Design review of a minibinder against a Mytilus coruscus protein

The target is a reverse transcriptase zinc-binding domain-containing protein from the mussel Mytilus coruscus. Its sequence, which may be one domain of the full protein, is: MEDKSTLKQCNIQILKIHEVHPVWRILPPITYEVKKANIKARFLTGTYLLQEHIQRFNGNSDEQKCLLCQIEQEDLIQFLLRCPALNEQRQKVFPALKQAILCNIGQNKWQEHFTGNKELLMQVIIDSSKVRENILILNDETSTEIERISRKLCYDLHCGRTLLHKRMAVARQFEAKDPGCKD

The starting binder is a helical minibinder of 67 residues: PSKKELKKELREVHDIGDKAKGKDLEEYIKALKRFIKKYRDKLVEPVVKGFENQLVLVISELEEAKQ

In silico complex, binder last:
Amino acid sequence: MEDKSTLKQCNIQILKIHEVHPVWRILPPITYEVKKANIKARFLTGTYLLQEHIQRFNGNSDEQKCLLCQIEQEDLIQFLLRCPALNEQRQKVFPALKQAILCNIGQNKWQEHFTGNKELLMQVIIDSSKVRENILILNDETSTEIERISRKLCYDLHCGRTLLHKRMAVARQFEAKDPGCKD
Amino acid sequence: PSKKELKKELREVHDIGDKAKGKDLEEYIKALKRFIKKYRDKLVEPVVKGFENQLVLVISELEEAKQ
């Protein structure tokens, strides 16, 4: 049996009998929190559509370039951690995530494990339960705090991406007087 | 400069930033300034603003580290 679907980033064992993944277990019953959880769930299940997915459907070989920065391939790491067009949104939330991790593991372990390791940081954002226990000690309080911050981070980046996509589409329509230098 | 060159140089800036801590933040600041100066006219406004915001953040982080 191969479950090589888009769920490889999610710890399926947590979702079994008496366990609900933290994204649903700790969700308060308000509309804004539901919106954040729904967006986060797309990342958890691998169903959030980035240019790497959209361009494959369109048959475009432009290497899945991010429409916001127009430089890099838009994959999960680029969206969550690197895209400069989203830096303003990221800066409002990411320091709280870093602080929550620092409070848990201390400065030395942060430098040892997270410096130069964007994949590990992405894993904390998407599903901290998959991070090795000797790196990140998850109790209920820490898990709840990291999940709350990661939901806000994912949501704010999603909203920023959506807004900028719309703004750039409108701007291109009004700039169509002489489109000679599109590349 | 080509799009390939821009992408390669951005990755180099990312590599410096990923490894930067404490005193090495000065090198990251220099890399960001150089990249922005070289490519400003070839980048769309949200991207230029994003790099400028990152530069402000790293400078502030360096100042905090000096305390």

The site spans loops and helices of the target. Its C69, I71 and P84 offer nonpolar surface, E72 and R82 offer opposite charges, and N87 and Q91 offer hydrogen bonds from a helix. The starting binder lays its first helix against target I71, E72 and R82, and its third against target C69, P84, N87 and Q91. All structures and binding effects described here are computed, and none is measured in a laboratory. Each mutant is made from the best design so far and compared with it, and mutated positions always belong to the binder.

The first mutant changes G to F at position 50, in the third helix, where the glycine has a backbone hydrogen bond with target N87. Predicted binding is much weaker, and the binder no longer has a reliable placement on the target. Glycine probably lets this helix approach so closely that a phenyl ring has no room.

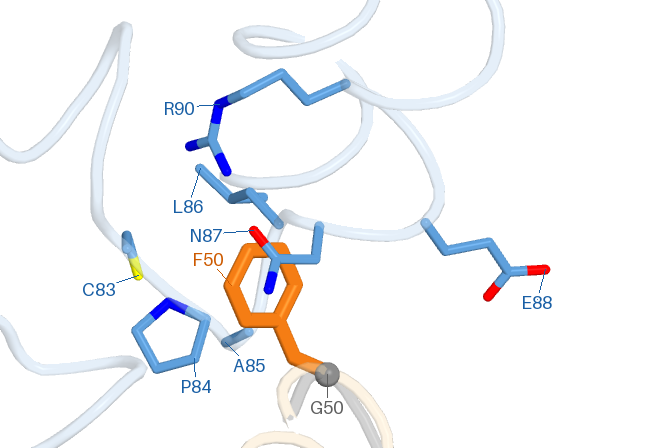
G to F at position 50, laid onto the earlier design's pose, with the old residue in gray, the new in orange and target residues including P84, N87 and E88 in blue. These views use one predicted model apiece and draw its polar contacts as dashes; the discussion ignores those that don't recur across predictions.

The next mutant combines K to I at position 3 with V to A at position 47. Binder K3 has no lasting contact, while V47 rests against target C69 and P84. The pair underperforms in silico, and its docking is uncertain. Alanine may leave that nonpolar patch underfilled, although the two mutations cannot be separated.

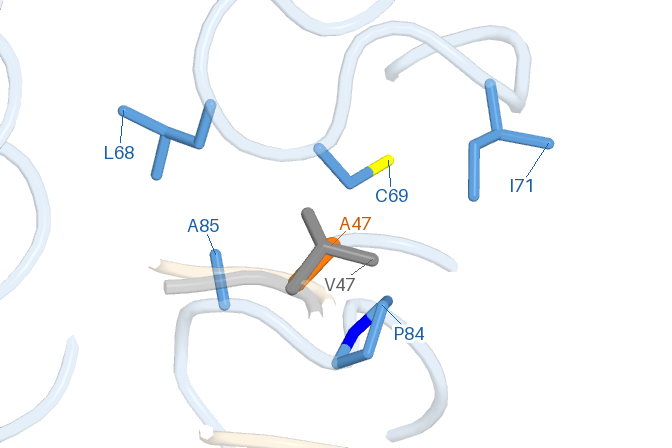
V to A at position 47, with target C69, I71 and P84.

In the first helix, L to F at position 6 replaces a leucine that lies against target I71. The calculation strongly disfavors it. No dependable bound structure emerges, perhaps because the larger, rigid ring fits the isoleucine less well than leucine does.

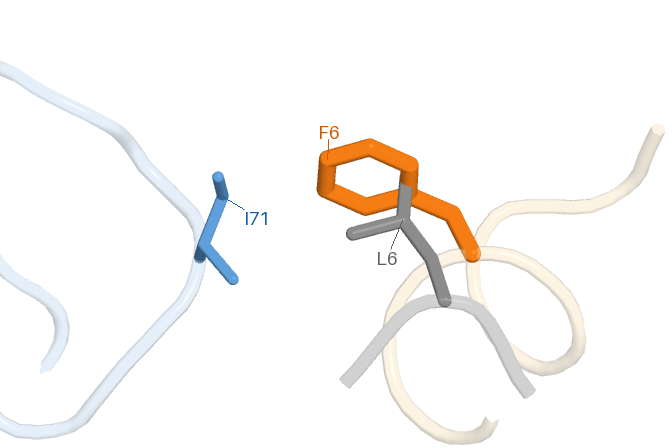
L to F at position 6, with target I71.

N to S at position 53 shortens a third-helix residue that leans on target Q91 and has a backbone hydrogen bond with it. Predicted affinity increases, and the serine is carried forward. It keeps the hydrogen bond and gives up the packing, while binder E61 gains contacts with target W110 and Q111. A smaller side chain may let the helix settle more comfortably.

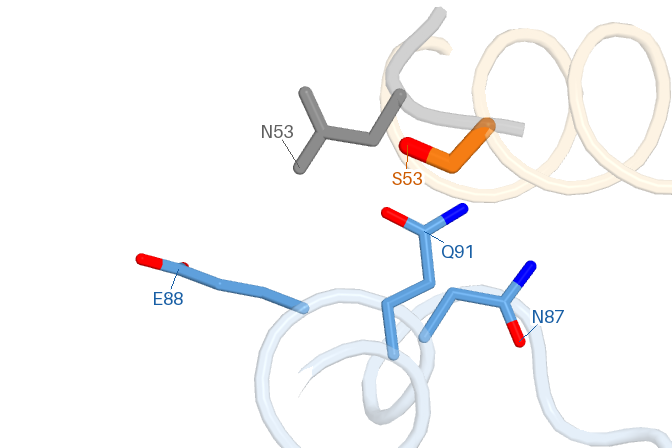
N to S at position 53, with target N87, E88 and Q91.

Three mutations in the third helix come together: V to K at position 47, L to I at position 57 and A to R at position 65. The valine covers target C69 and P84, the leucine meets target Q91, and the alanine grazes target Q107 and Q111. The combination is predicted to be very harmful, and the binder cannot be placed with confidence. Putting a charged lysine on nonpolar surface is a plausible cause, though it is not tested alone.

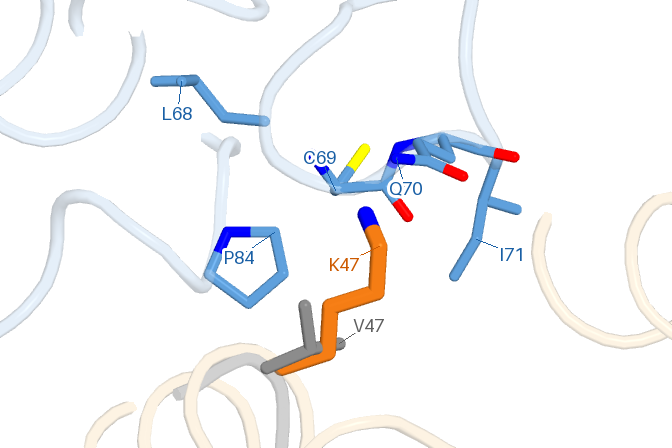
V to K at position 47, laid onto the earlier design's pose, with target C69, I71 and P84.

Another mutant pairs K to P at position 7, whose lysine forms a salt bridge with target E63, with A to F at position 65, near target Q107 and Q111. Predicted binding is about the same, and neither mutation is kept. The proline sits against target I71, and the phenylalanine finds no stable partner. Proline usually strains a helix, but it may be tolerated this near the start of the chain, and the salt bridge appears dispensable.

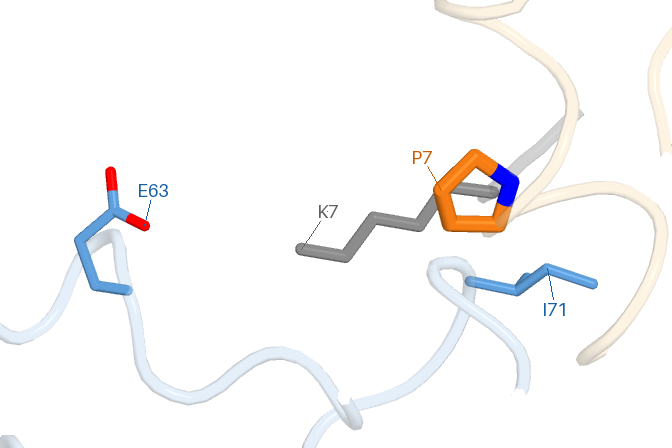
K to P at position 7, with target E63 and I71.

H to W at position 14 comes with L to H at position 57. Binder H14 hydrogen bonds to target E72 and lies along target R82, while binder L57 contacts target Q91. Predicted affinity decreases sharply, leaving no trustworthy model of the complex. Tryptophan may be too bulky for this charged spot, but the histidine at 57 could also contribute.

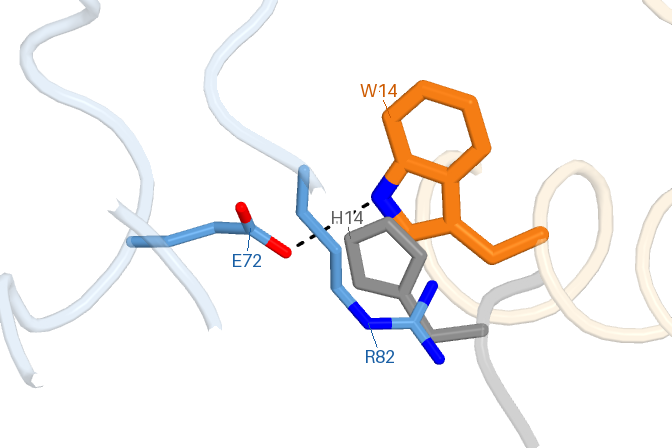
H to W at position 14, with target E72 and R82.

The following mutant has L to Y at position 25, E to A at position 64 and A to G at position 65. The leucine, in the second helix, brushes target T115, the glutamate forms a salt bridge with target K98, and the alanine just reaches target Q107 and Q111. The set is predicted to be harmless, with no real gain, and is not kept. The tyrosine now skims target K98, and positions 64 and 65 have no lasting contacts, which suggests that the tip of the third helix contributes little.

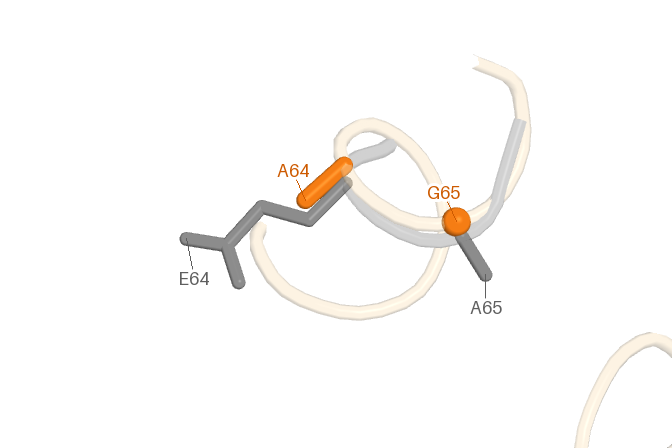
E to A at position 64 and A to G at position 65, with the old binder laid onto the new pose and no target residue close enough to draw.

H to R at position 14 is paired with F to L at position 51. The histidine contacts target E72 and R82, and the phenylalanine, in the third helix, spans target I71 and P84. Predicted binding is much stronger, and both mutations join S53 in the best design so far. Binder R14 forms a salt bridge with target E72, hydrogen bonds to the backbone of target R82 and lies against that residue despite their like charges. Binder L51 keeps the contact with target P84, while binder P46 gains target A85 and L164. Arginine's reach and charge probably outweigh the repulsion, and leucine may seat the helix more closely, but their shares of the gain are unknown.

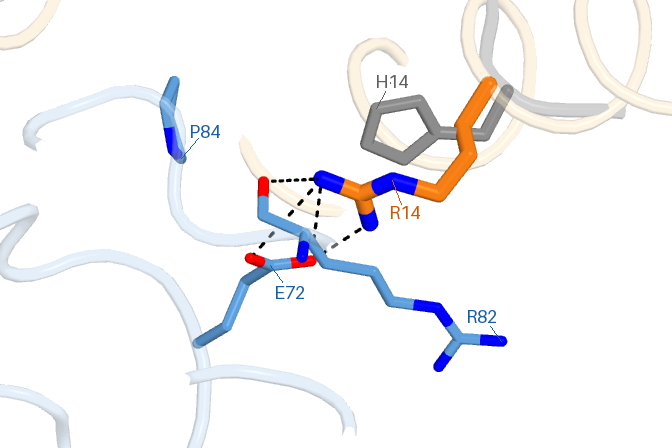
H to R at position 14, with the old binder laid onto the new pose, beside target E72, R82 and P84.

Next come I to L at position 36, Q to R at position 54 and L to Y at position 57. The isoleucine, in the second helix, has no regular target partner, the glutamine hydrogen bonds to target Q91, and the leucine rests on that same residue. This mutant outperforms the best design so far in silico, and all three mutations are carried forward. Binder L36 stays off the target, R54 only brushes target N87 and Q91, and Y57 lies against target Q91. Binder V44 also picks up target C69. The flat tyrosine ring may suit the glutamine's amide, though the contacts do not single out a cause.

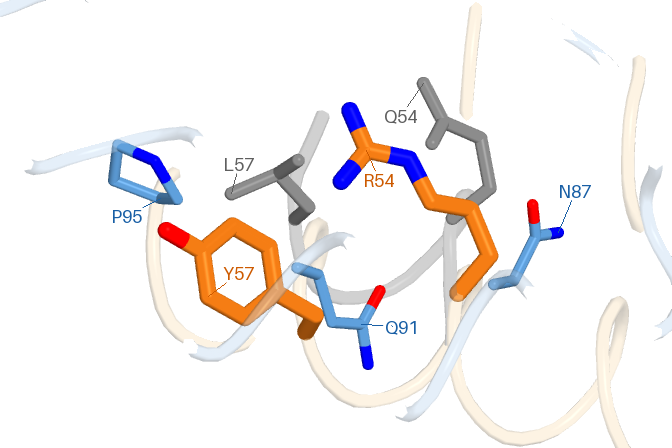
Q to R at position 54 and L to Y at position 57, with target N87, Q91 and P95.

E to D at position 27 alters a second-helix residue with no consistent target contact. Predicted affinity is essentially unchanged, so the glutamate stays. Aspartate makes no such contact either, and keeping the same charge away from the interface presumably disturbs little.

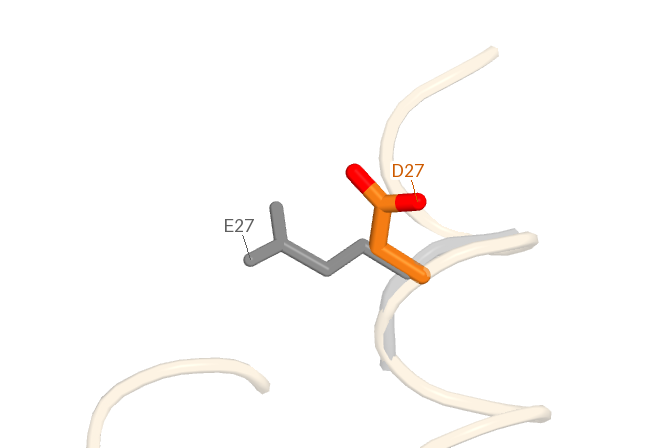
E to D at position 27, with no target residue close enough to draw.

L to W at position 43, in a binder loop, is combined with R to F at position 54. Both old residues make only glancing contact, the leucine with target I71 and the arginine with target N87 and Q91. The pair is heavily disfavored by the calculation, which finds no convincing bound arrangement. Light contact need not mean spare room, and either ring could crowd the interface or disturb the binder's fold.

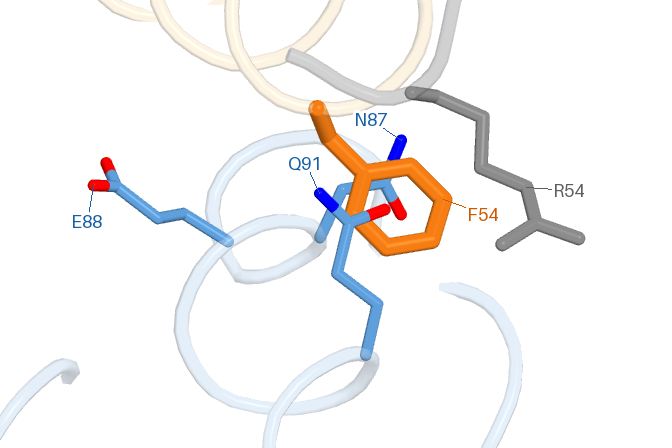
R to F at position 54, laid onto the earlier design's pose, with target N87, E88 and Q91.

Another mutant carries K to E at position 3, D to E at position 24 and A to V at position 65. The lysine sits near the like charge of target K65, and the other two residues have no persistent contacts in this design. Predicted binding is far weaker. Binder E3 does form a salt bridge with target K65, and positions 24 and 65 remain unengaged. However, binder R14 loses its hydrogen bond to the backbone of target R82, and binder V44 leaves target C69. The new charge pair may draw the binder away from more valuable contacts.

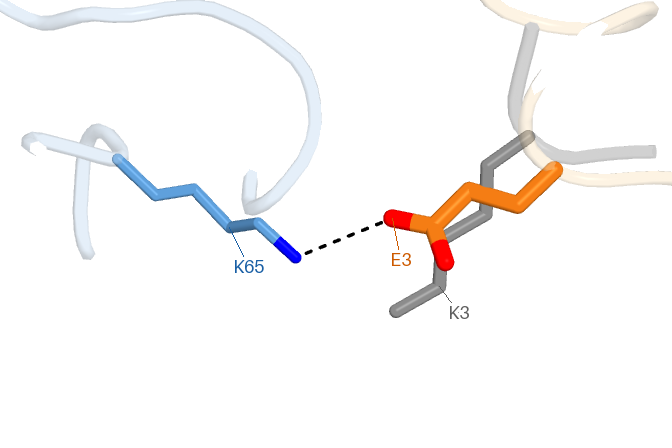
K to E at position 3, with target K65.

K to S at position 21 trims a loop residue that lightly touches target Q107 and Q111. The calculation neither favors nor disfavors it, and the lysine is retained. Serine has no stable contact, so those faint interactions probably count for little.

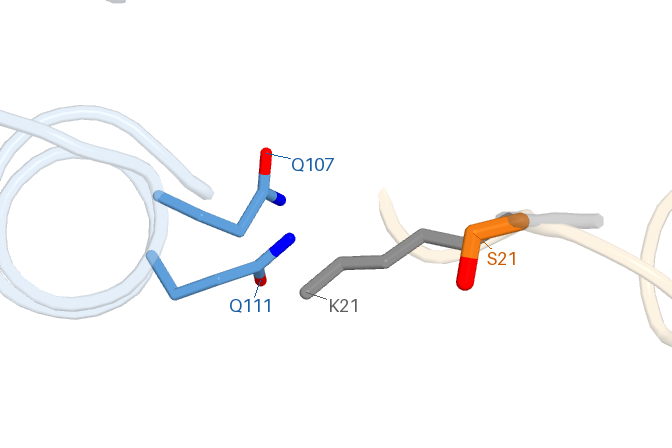
K to S at position 21, with target Q107 and Q111.

K to Q at position 3 comes with S to Q at position 53. The lysine is close to target K65, and the serine hydrogen bonds with target Q91. The mutant underperforms by a wide margin in silico. Binder Q3 hydrogen bonds to the backbone of target Q70, while binder Q53 rests on target E88 and no longer bonds to Q91. That loss fits a preference for a small residue at 53, although replacing the lysine may also be costly.

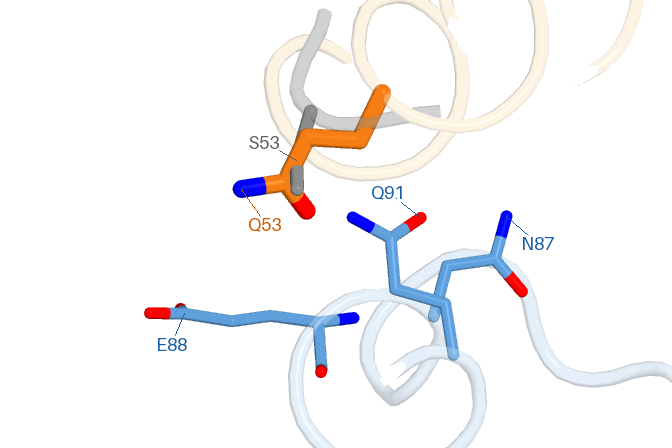
S to Q at position 53, with target N87, E88 and Q91.

A further mutant makes K to I at position 7, K to Y at position 21 and L to E at position 51. Binder K7 now lies against target I71, K21 grazes target Q107 and Q111, and L51 covers target P84. Together the mutations are predicted to be severely harmful, and the binding mode becomes uncertain. Burying a carboxylate against proline is a likely penalty, but the other two mutations cannot be cleared.

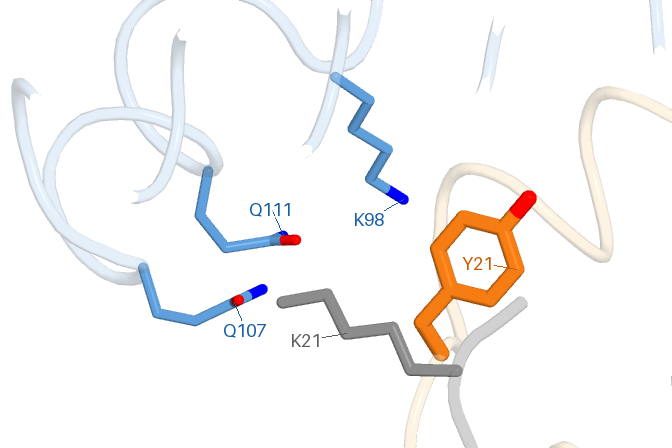
K to Y at position 21, laid onto the earlier design's pose, with target K98, Q107 and Q111.

R to M at position 14 is joined by K to R at position 21 and V to I at position 47. The old arginine engages target E72 and R82, the lysine skims target Q107 and Q111, and the valine sits on target C69 and P84. Predicted affinity decreases greatly. Binder M14 meets target I71, R82 and P84, R21 reaches target T115, and I47 adds target A85 to the valine's contacts. Binder D15 and D18 gain salt bridges with target R82, but binder L6 and V44 lose their packing and S53 its backbone hydrogen bond. The added contacts apparently cannot replace these and the polar interactions of R14.

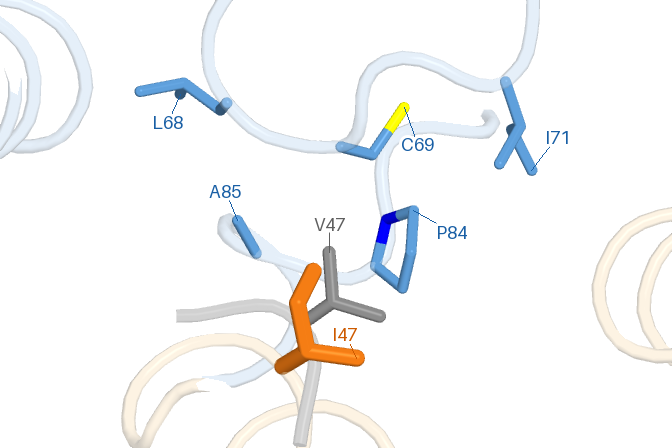
V to I at position 47, with target C69, P84 and A85.

The best design overall carries H to R at position 14, I to L at position 36, F to L at position 51, N to S at position 53, Q to R at position 54 and L to Y at position 57. Its predicted binding is much stronger than that of the starting design, and its interface is modelled with confidence. Its sequence is: PSKKELKKELREVRDIGDKAKGKDLEEYIKALKRFLKKYRDKLVEPVVKGLESRLVYVISELEEAKQ

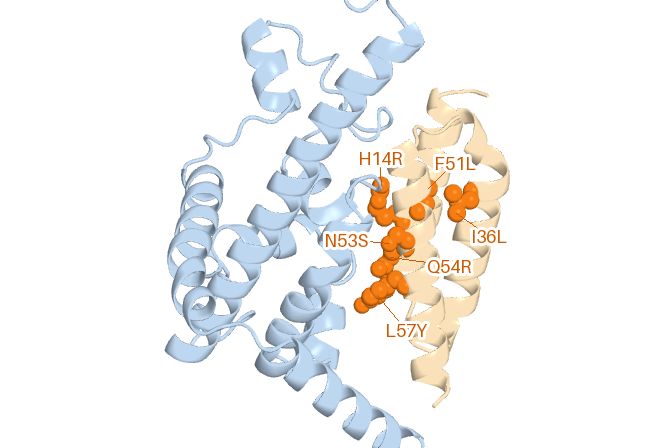
The whole final complex, with the target in pale blue, the binder in pale orange and the side chains that differ from the start as orange spheres.

The predictions favor a binder that holds this target with its first and third helices. In the first, they favor aliphatic surface from L6, K7 and L10 against target I71, and arginine at 14 to reach both target E72 and the backbone of target R82. In and just before the third, they favor modest nonpolar residues, V44, P46, V47 and L51, over target C69, P84, A85 and L164. Facing target N87 and Q91, they favor glycine at 50 and a small hydrogen-bonding residue at 53, with tyrosine at 57 as a packing partner. The preferences at 6, 50 and 53 rest on single mutations, those at 14, 47, 51 and 57 on combinations, and the rest on modelled contacts.

The calculation disfavors phenylalanine at 6 and 50. With less certainty about the individual cause, it also disfavors large aromatic rings at 14, 43 and 54, charges at 47 and 51, methionine at 14 and glutamine at 53. Every mutant that replaces binder K3 underperforms in silico, always alongside other mutations, so its like charge near target K65 is not an obvious flaw to repair. Binder positions 21, 25, 27, 64 and 65 tolerate some changes but show no predicted gain from them.